The binder covered a largely aromatic face of the cold-shock domain of human Protein lin-28 homolog B. The target's strands presented a tryptophan and a cluster of phenylalanines, bordered by a loop methionine and several charged side chains. All structures and binding outcomes described here were computed rather than measured.

Target sequence: RGTGHCKWFNVRMGFGFISMINREGSPLDIPVDVFVHQSKLFMEGFRSLKEGEPVEFTFKKSSKGLESIRVTGP

Starting antibody Fv: VH: EVQLVQSGAEVKKPGSSVKVSCKASGGTISFYATSWVRQAPGQGLEWMGAILPVVDVTNYAQKFQGRVTITADESTSTAYMELSSLRSEDTAVYYCARGYASSMSLLYWGQGTLVTVSS VL: NFMLTQPHSVSESPGKTVTISCTRSSGDGKVKYVQWYQQRPGSAPTTVIYENSKRFSGVPDRFSGSIDSSSNSASLTISGLKTEDEADYYCQSLDFDLLEVVFGGGTKLTVL

A model of the two together, with the target as the first chain:
């Protein structure tokens, strides 16, 4: 589980990145990028994120890096 | 720590195609993109396109749309760029570069491949 | 796409400080996630700064990068200038709407 902010999200391509600043309740010294696909956004209306938008999320580690499983607002 | 090694120089005739390879070794980058960048003699850097394996997306600069094809073979850690319908103004050094998809940074660069197009 | 404008050339004496600018053209977008590349004659580019201000591995701390939101520009600053710093320098940013890379035109740095 982590919290952070949307780094950017491309609506046309349906993906983007989150800058994670807290991991498992602990602040990170250096933010870590987490991949987010549009299908993992759990919010009302059009599924997208704005740059800087605060988010809460669960994630998994894959061979490619950290990937979001469920992304919500705070 | 990532090393990118490209295929050797090529001389081509107008109207033909060229395919340049780029083999990665030595390390890993989370959620990377591999870009192709060219530089004509005495000119600046020109981005041609990139492949982003995490989303299986290939994105091309508008100028090259329809003439460039970028592919990758994960089993050999090799990316390819093919440019078709070659013209004399396509004479350039072609670079592959790899970096973070989140910034489209070009952290590691191949050595470059000179492609000369002459009649 | 937008354009990134760099001065064509800059020069300065050894030991001094030089700043190379990179200005994003008009439009609604702000300059962000800027990279800087160094290219010596006959060589492939190498990365100096990525993501605005992060130094790449092996880059001396006399190289620094910054963003100025008011002028919508990025800057590469090289202090303690050495003759080996003489090279072409390119800025680069991302067009987030198109997911395309944009390079500046390049700046030739001469160390006199």
């Amino acid at each position: 589980r982590g919290t952070g902010h949307c780094k950017w999200f491309n609506v046309r391509m349906g993906f983007g990145f989150i800058s994670m600043i807290n991991r498992e309740g602990s602040p990170l010294d250096i933010p870590v990028d987490v991949f987010v696909h549009q299908s993992k956004l759990f919010m009302e209306g059009f599924r997208s994120l704005k740059e800087g938008e605060p988010v809460e999320f669960t994630f998994k580690k894959s061979s490619k890096g950290l990937e979001s499983i469920r992304v919500t607002g705070p | 720590e990532v090393q990118l090694v490209q295929s050797g120089a090529e001389v081509k005739k107008p109207g033909s195609s060229v395919k340049v390879s780029c083999k990665a070794s030595g390390g890993t980058i989370s959620f990377y993109a591999t870009s192709w960048v060219r530089q004509a003699p005495g000119q600046g850097l020109e981005w041609m396109g990139a492949i982003l394996p995490v989303v299986d997306v290939t994105n091309y600069a508008q100028k090259f749309q329809g003439r460039v094809t970028i592919t990758a073979d994960e089993s050999t850690s090799t990316a390819y760029m093919e440019l078709s319908s070659l013209r004399s103004e396509d004479t350039a050094v072609y670079y592959c570069a790899r970096g973070y998809a989140s910034s489209m940074s070009l952290l590691y660069w191949g050595q470059g491949t000179l492609v000369t197009v002459s009649s | 796409n937008f354009m990134l404008t760099q001065p064509h050339s800059v020069s300065e004496s050894p030991g001094k400080t030089v700043t190379i600018s990179c200005t994003r053209s008009s439009g609604d977008g702000k300059v962000k996630y800027v990279q800087w590349y160094q290219q010596r004659p006959g060589s492939a580019p190498t990365t100096v700064i990525y993501e605005n201000s992060k130094r790449f591995s092996g880059v001396p701390d006399r190289f620094s990068g910054s963003i100025d939101s008011s002028s919508n520009s990025a800057s590469l600053t090289i202090s303690g200038l050495k003759t080996e710093d003489e090279a072409d320098y390119y800025c680069q940013s991302l067009d987030f709407d198109l997911l395309e890379v944009v390079f500046g035109g390049g700046t030739k740095l001469t160390v006199l």

Binder residues are labelled HC (heavy chain) or LC (light chain), and unlabelled residues belong to the target. Numbering is sequential along each chain and follows no antibody scheme.

At the start, CDR-H1 and CDR-H2 lay over Phe15, Phe17 and Phe35, CDR-H3 reached Phe17 and Asp33, and the light chain met the edge around Lys7 and Trp8. Each design was built on and compared with the baseline, meaning the best design up to that point.

## Design 1: HC 53 and LC 32

The binder was modified through HC Pro53→Glu and LC Lys32→Arg, and its predicted affinity held steady. In CDR-L1, arginine kept the lysine's salt bridge with target Glu51, so either positive side chain seemed adequate. In CDR-H2, glutamate made a backbone hydrogen bond to Lys64, which proline had only grazed, but elsewhere LC Asp97 lost its bond to Asn10. Neither change was kept.

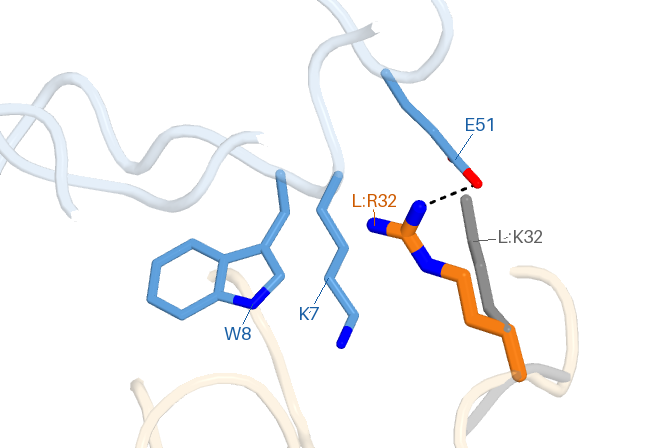
LC Lys32→Arg is shown with the old side chain in gray, the new one in orange, and target Lys7, Trp8 and Glu51 in blue. In every panel, a dashed line is a polar contact in that particular model; only those that persist from model to model count as bonds in the text.

## Design 2: HC 53 and 102

The form with HC Pro53→Asp and HC Ser102→Phe was predicted to perform worse than the baseline and was dropped. Aspartate made the same backbone bond to Lys64 as glutamate had. In CDR-H3, phenylalanine added packing against Trp8 but gave up the serine's hydrogen bond to Asp33, and neighbouring HC Ala101 came away from Phe17. A bulky ring may have suited this partly polar spot poorly, although that change was not tested alone.

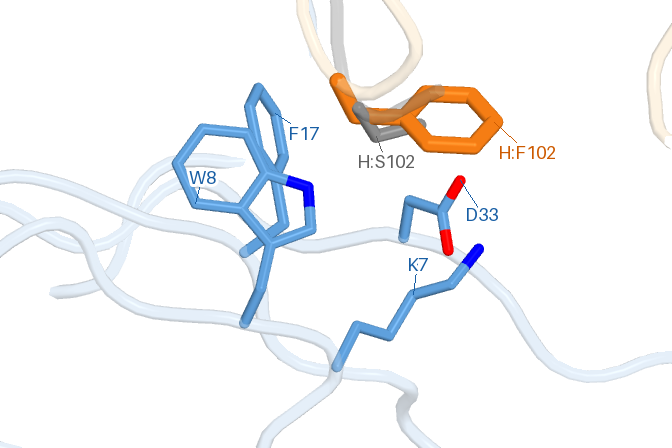
HC Ser102→Phe is shown with target Lys7, Trp8, Phe17 and Asp33.

## Design 3: HC 55 and LC 97

Under HC Val55→Leu and LC Asp97→Glu, modelled affinity stayed about level. Leucine in CDR-H2 lay against Phe15 and Phe35 just as valine had. The CDR-L3 residue still made a backbone hydrogen bond to Asn10, a contact that need not depend on the side chain. Both changes preserved the local chemistry, and the baseline stood.

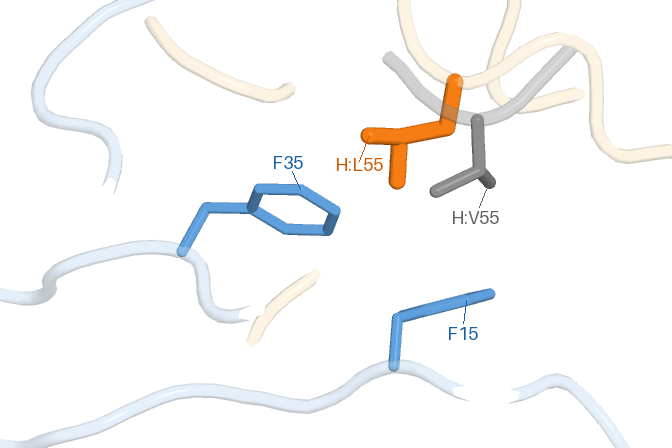
HC Val55→Leu is shown beside target Phe15 and Phe35.

## Design 4: HC 54, 59 and 102

For the variant with HC Val54→Met, HC Asn59→Phe and HC Ser102→Glu, predicted affinity was far lower than the baseline's. The valine had contacted Phe35 and Lys64, the asparagine had met Met13, and the serine had bonded to Trp8 and Asp33. The variant could not be placed reliably on the target, so its contacts were unknown. Repulsion between the new glutamate and Asp33 was one possible cause. All three changes were discarded.

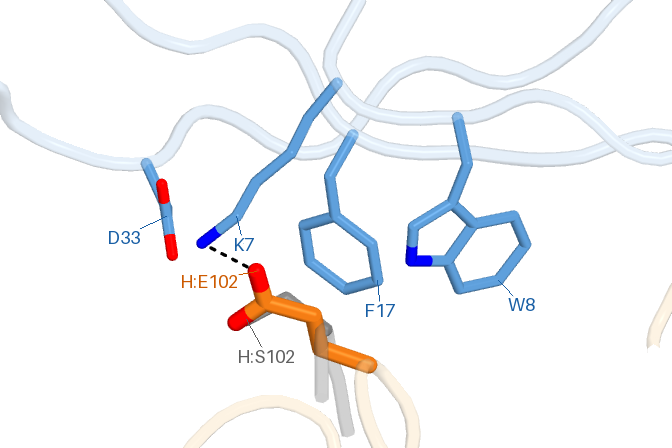
HC Ser102→Glu is shown with target Lys7, Trp8, Phe17 and Asp33.

## Design 5: LC 96

The LC Phe96→Thr change helped predicted binding and entered the baseline. Threonine in CDR-L3 retained both the packing against Trp8 and the backbone hydrogen bond to Asn10. The new contacts came from LC Tyr33, which now reached Trp8 and bonded to the backbone of Lys7. The smaller residue plausibly left room for that tyrosine to settle, which illustrates why a changed residue's neighbours deserve inspection too.

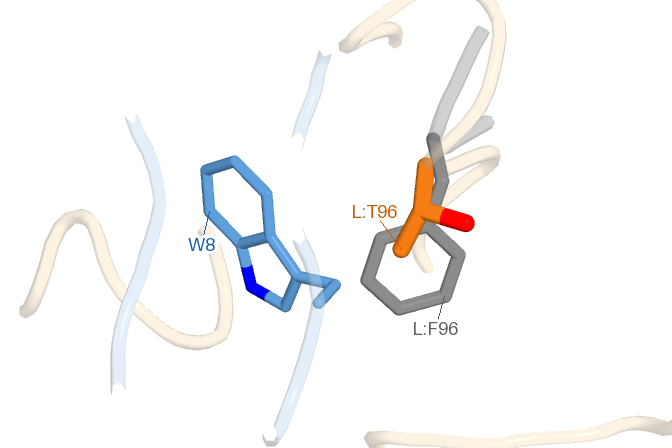
LC Phe96→Thr is shown beside target Trp8.

## Design 6: HC 57 and LC 99

With HC Val57→Ile and LC Leu99→Met introduced, the binder's computed affinity fell slightly. Isoleucine in CDR-H2 kept Met13 and additionally reached Phe15. Methionine in CDR-L3 held Trp8 and Met13 but lost the leucine's contact with Phe15. Branched leucine may have filled that space better than a flexible, unbranched chain, though the paired changes left this uncertain. Neither was carried forward.

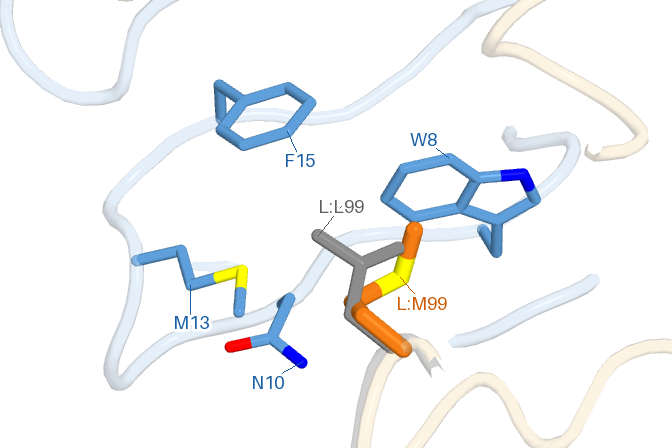
LC Leu99→Met is shown among target Trp8, Asn10, Met13 and Phe15.

## Design 7: HC 31, 54 and 57

The form carrying HC Phe31→Gln, HC Val54→Tyr and HC Val57→Ile was expected to bind worse than the baseline and was set aside. The CDR-H1 phenylalanine had nestled among Phe17, Phe35 and the stretch from Lys64 to Glu67, whereas glutamine only brushed Ser63 and Lys64.

HC Tyr54 took over much of the vacated surface, but HC Ile57 scarcely reached Met13 and HC Leu52 lost its packing against Phe15. A ring supplied from another loop apparently could not substitute for one at HC 31, although any of the changes could have contributed.

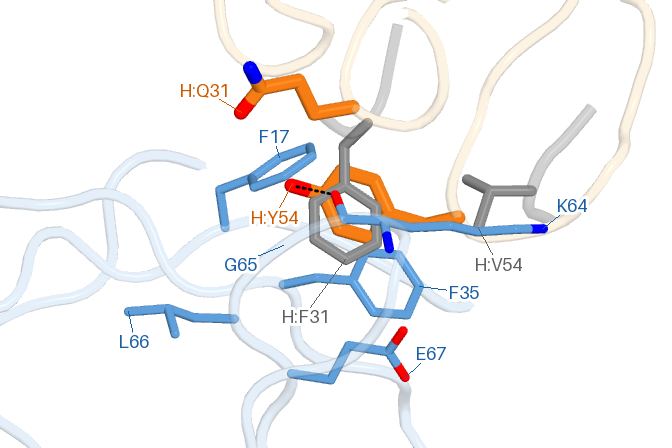
HC Phe31→Gln and HC Val54→Tyr are shown with target Phe17, Phe35 and Lys64 through Glu67.

## Design 8: HC 30, HC 101 and LC 94

Under HC Ser30→Gly, HC Ala101→Leu and LC Leu94→Met, predicted affinity went up, and all three joined the baseline. In CDR-H3, alanine had reached only Phe17, while leucine spanned Phe15 and Phe17. In CDR-L3, methionine turned a glancing contact with Trp8 into proper packing. Glycine, like the serine before it, hardly met the target. Fuller burial of the aromatic face was the likely benefit, but no single change could be credited.

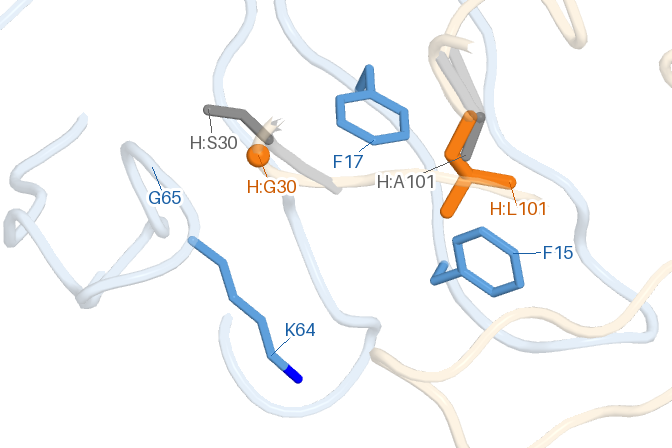
HC Ala101→Leu and HC Ser30→Gly are shown with target Phe15, Phe17, Lys64 and Gly65.

## Design 9: HC 59

For the HC Asn59→Val variant, computed affinity was similar to the baseline's. Asparagine in CDR-H2 had rested against Met13, which valine only skimmed, while LC Leu99 picked up a contact with Asn10. Extra hydrophobicity presumably offered little where the side chain could hardly reach its partner. Asparagine stayed.

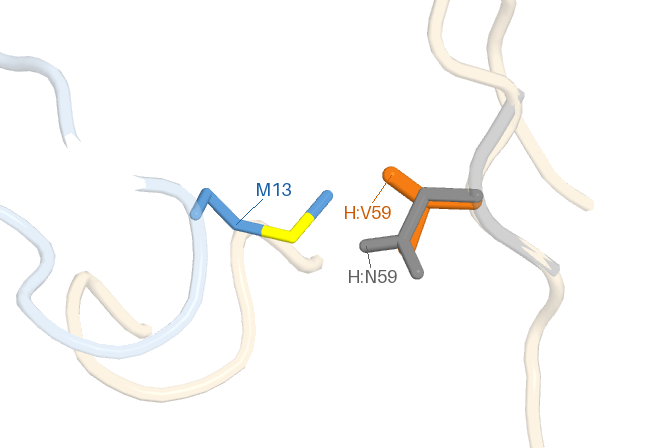
HC Asn59→Val is shown beside target Met13.

## Design 10: HC 30, HC 31 and LC 33

Together, HC Gly30→Asn, HC Phe31→His and LC Tyr33→Gln were neutral for predicted binding and were not kept. Histidine preserved most of the phenylalanine's packing and added a hydrogen bond to the Leu66 backbone, suggesting that another flat ring could serve here. Asparagine gained contact with Gly65. Glutamine, however, lost the tyrosine's hold on Trp8 and only grazed Lys7, so gains and losses may have cancelled.

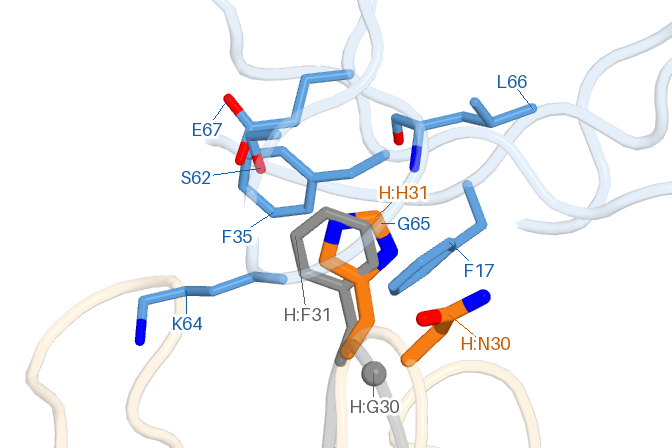
HC Phe31→His and HC Gly30→Asn are shown with target Phe17, Phe35, Ser62 and Lys64 through Glu67.

## Design 11: HC 52 and 57

The binder was altered through HC Leu52→Phe and HC Val57→Gly, and its modelled affinity rose slightly. In the baseline, leucine made only marginal contact with Phe15, whereas phenylalanine lay against both Phe15 and Met13. Glycine surrendered the valine's contact with Met13, and HC Asn59 gained a hydrogen bond to Arg12. Trimming one CDR-H2 side chain may have made room for enlarging the other. The pair was carried forward.

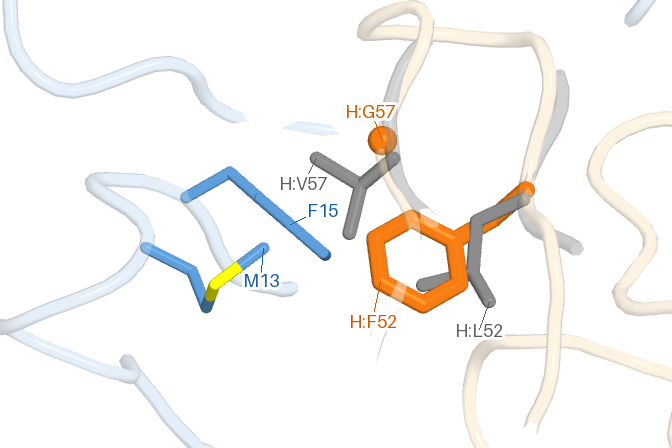
HC Leu52→Phe and HC Val57→Gly are shown with target Met13 and Phe15.

## Design 12: HC 53

The HC Pro53→Leu form was predicted to perform on a par with the baseline. Proline had lightly touched Lys64, and leucine found no lasting contact. HC Phe52 lost its packing with Phe15, and LC Lys32 its packing with Glu51, without evident cost. HC 53 seemed peripheral to the interface, and proline remained.

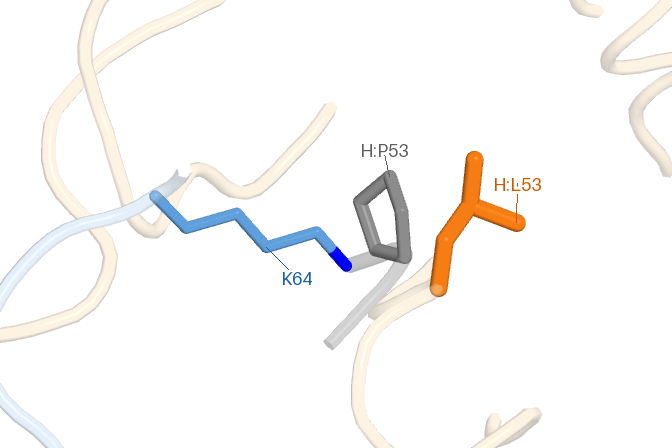
HC Pro53→Leu is shown near target Lys64.

## Design 13: HC 30 and 31

Under HC Gly30→Asp and HC Phe31→Tyr, expected affinity held steady. Aspartate lay against Lys64 and Gly65. Tyrosine kept the ring contacts with Phe17 and Phe35 and added hydrogen bonds to Ser62 and the nearby target backbone. Such bonds replace bonds to water and often yield little net gain. Here they may also have been offset, since LC Tyr33 loosened from Lys7 and Trp8 and HC Asn59 released Arg12. The baseline was unchanged.

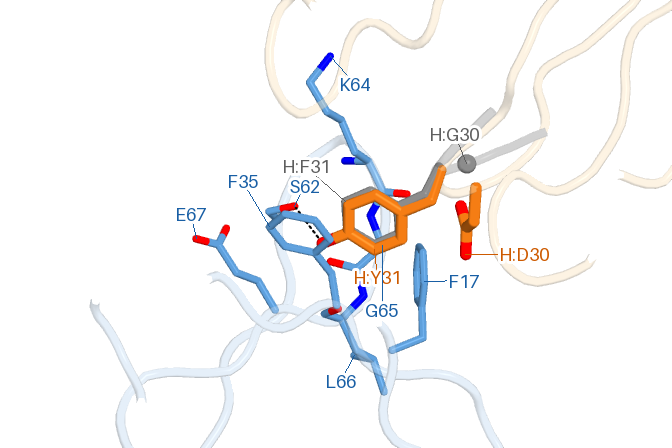
HC Phe31→Tyr and HC Gly30→Asp are shown with target Phe17, Phe35, Ser62 and Lys64 through Glu67.

## Design 14: HC 54, LC 33 and LC 97

For the variant with HC Val54→Met, LC Tyr33→Asp and LC Asp97→Thr, predicted affinity was close to the baseline's. Methionine contacted Lys64 in place of Phe35, and threonine maintained the backbone bond to Asn10. Aspartate traded the tyrosine's packing and hydrogen bond for a salt bridge with Lys7, which may have been a roughly even exchange. None of the changes was retained.

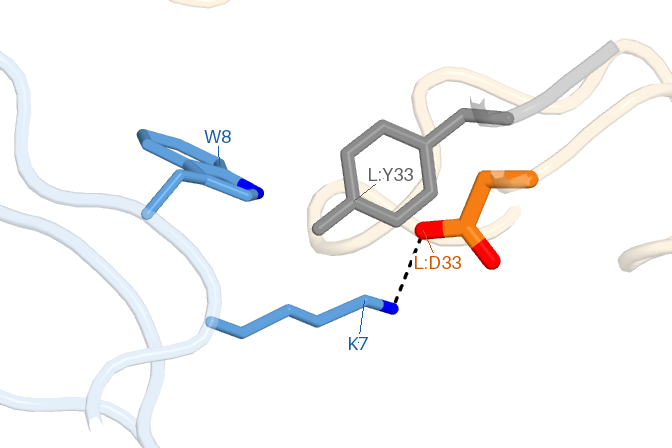
LC Tyr33→Asp is shown with target Lys7 and Trp8.

## Design 15: HC 101 and LC 33

The HC Leu101→Gln and LC Tyr33→Val changes hurt predicted binding severely and were rejected. Glutamine kept Phe17 but lost Phe15, and HC Phe52 came away from both Met13 and Phe15. Valine held none of the tyrosine's contacts with Lys7 and Trp8. Because other designs had tolerated losing that tyrosine, suspicion fell on the polar amide placed over the aromatic patch, though valine could have carried its own penalty.

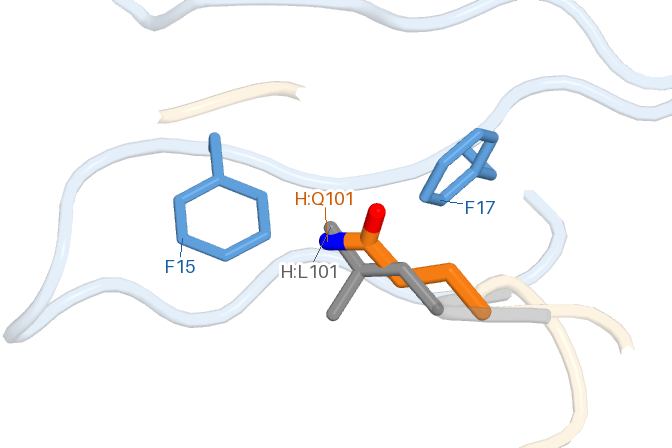
HC Leu101→Gln is shown with target Phe15 and Phe17.

## The resulting binder

Design 11 was the best overall, with a confidently modelled interface and predicted binding far better than the start's. It combined LC Phe96→Thr from design 5; HC Ser30→Gly, HC Ala101→Leu and LC Leu94→Met from design 8; and its own HC Leu52→Phe and HC Val57→Gly.

Final sequence: VH: EVQLVQSGAEVKKPGSSVKVSCKASGGTIGFYATSWVRQAPGQGLEWMGAIFPVVDGTNYAQKFQGRVTITADESTSTAYMELSSLRSEDTAVYYCARGYLSSMSLLYWGQGTLVTVSS VL: NFMLTQPHSVSESPGKTVTISCTRSSGDGKVKYVQWYQQRPGSAPTTVIYENSKRFSGVPDRFSGSIDSSSNSASLTISGLKTEDEADYYCQSMDTDLLEVVFGGGTKLTVL

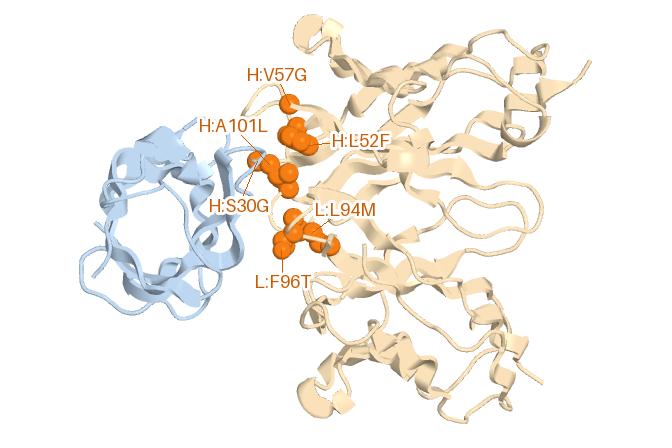
The whole final complex is shown with the target in pale blue, the binder in pale orange and the side chains that differ from the start as orange spheres.

The predictions favored close hydrophobic cover of the target's aromatic face. That meant a ring at HC 31 against Phe17 and Phe35, whether phenylalanine, histidine or tyrosine, and leucine at HC 101 across Phe15 and Phe17. The best combination also placed HC Phe52, paired with HC Gly57, over Met13 and Phe15, and set LC Met94 and LC Leu99 against Trp8. Threonine in place of phenylalanine at LC 96 was the only gain traced to a single change.

Around that core, the predictions favored a small hydrogen-bonding residue at HC 102 beside Asp33. The best design also retained a positive charge at LC 32 for Glu51, tyrosine at LC 33 for Lys7 and Trp8, and backbone hydrogen bonds between CDR-L3 and Asn10 and Arg12. The choices to avoid, each inferred from combined changes, were glutamine at HC 31 or HC 101, a bulky or acidic side chain at HC 102, and possibly valine at LC 33.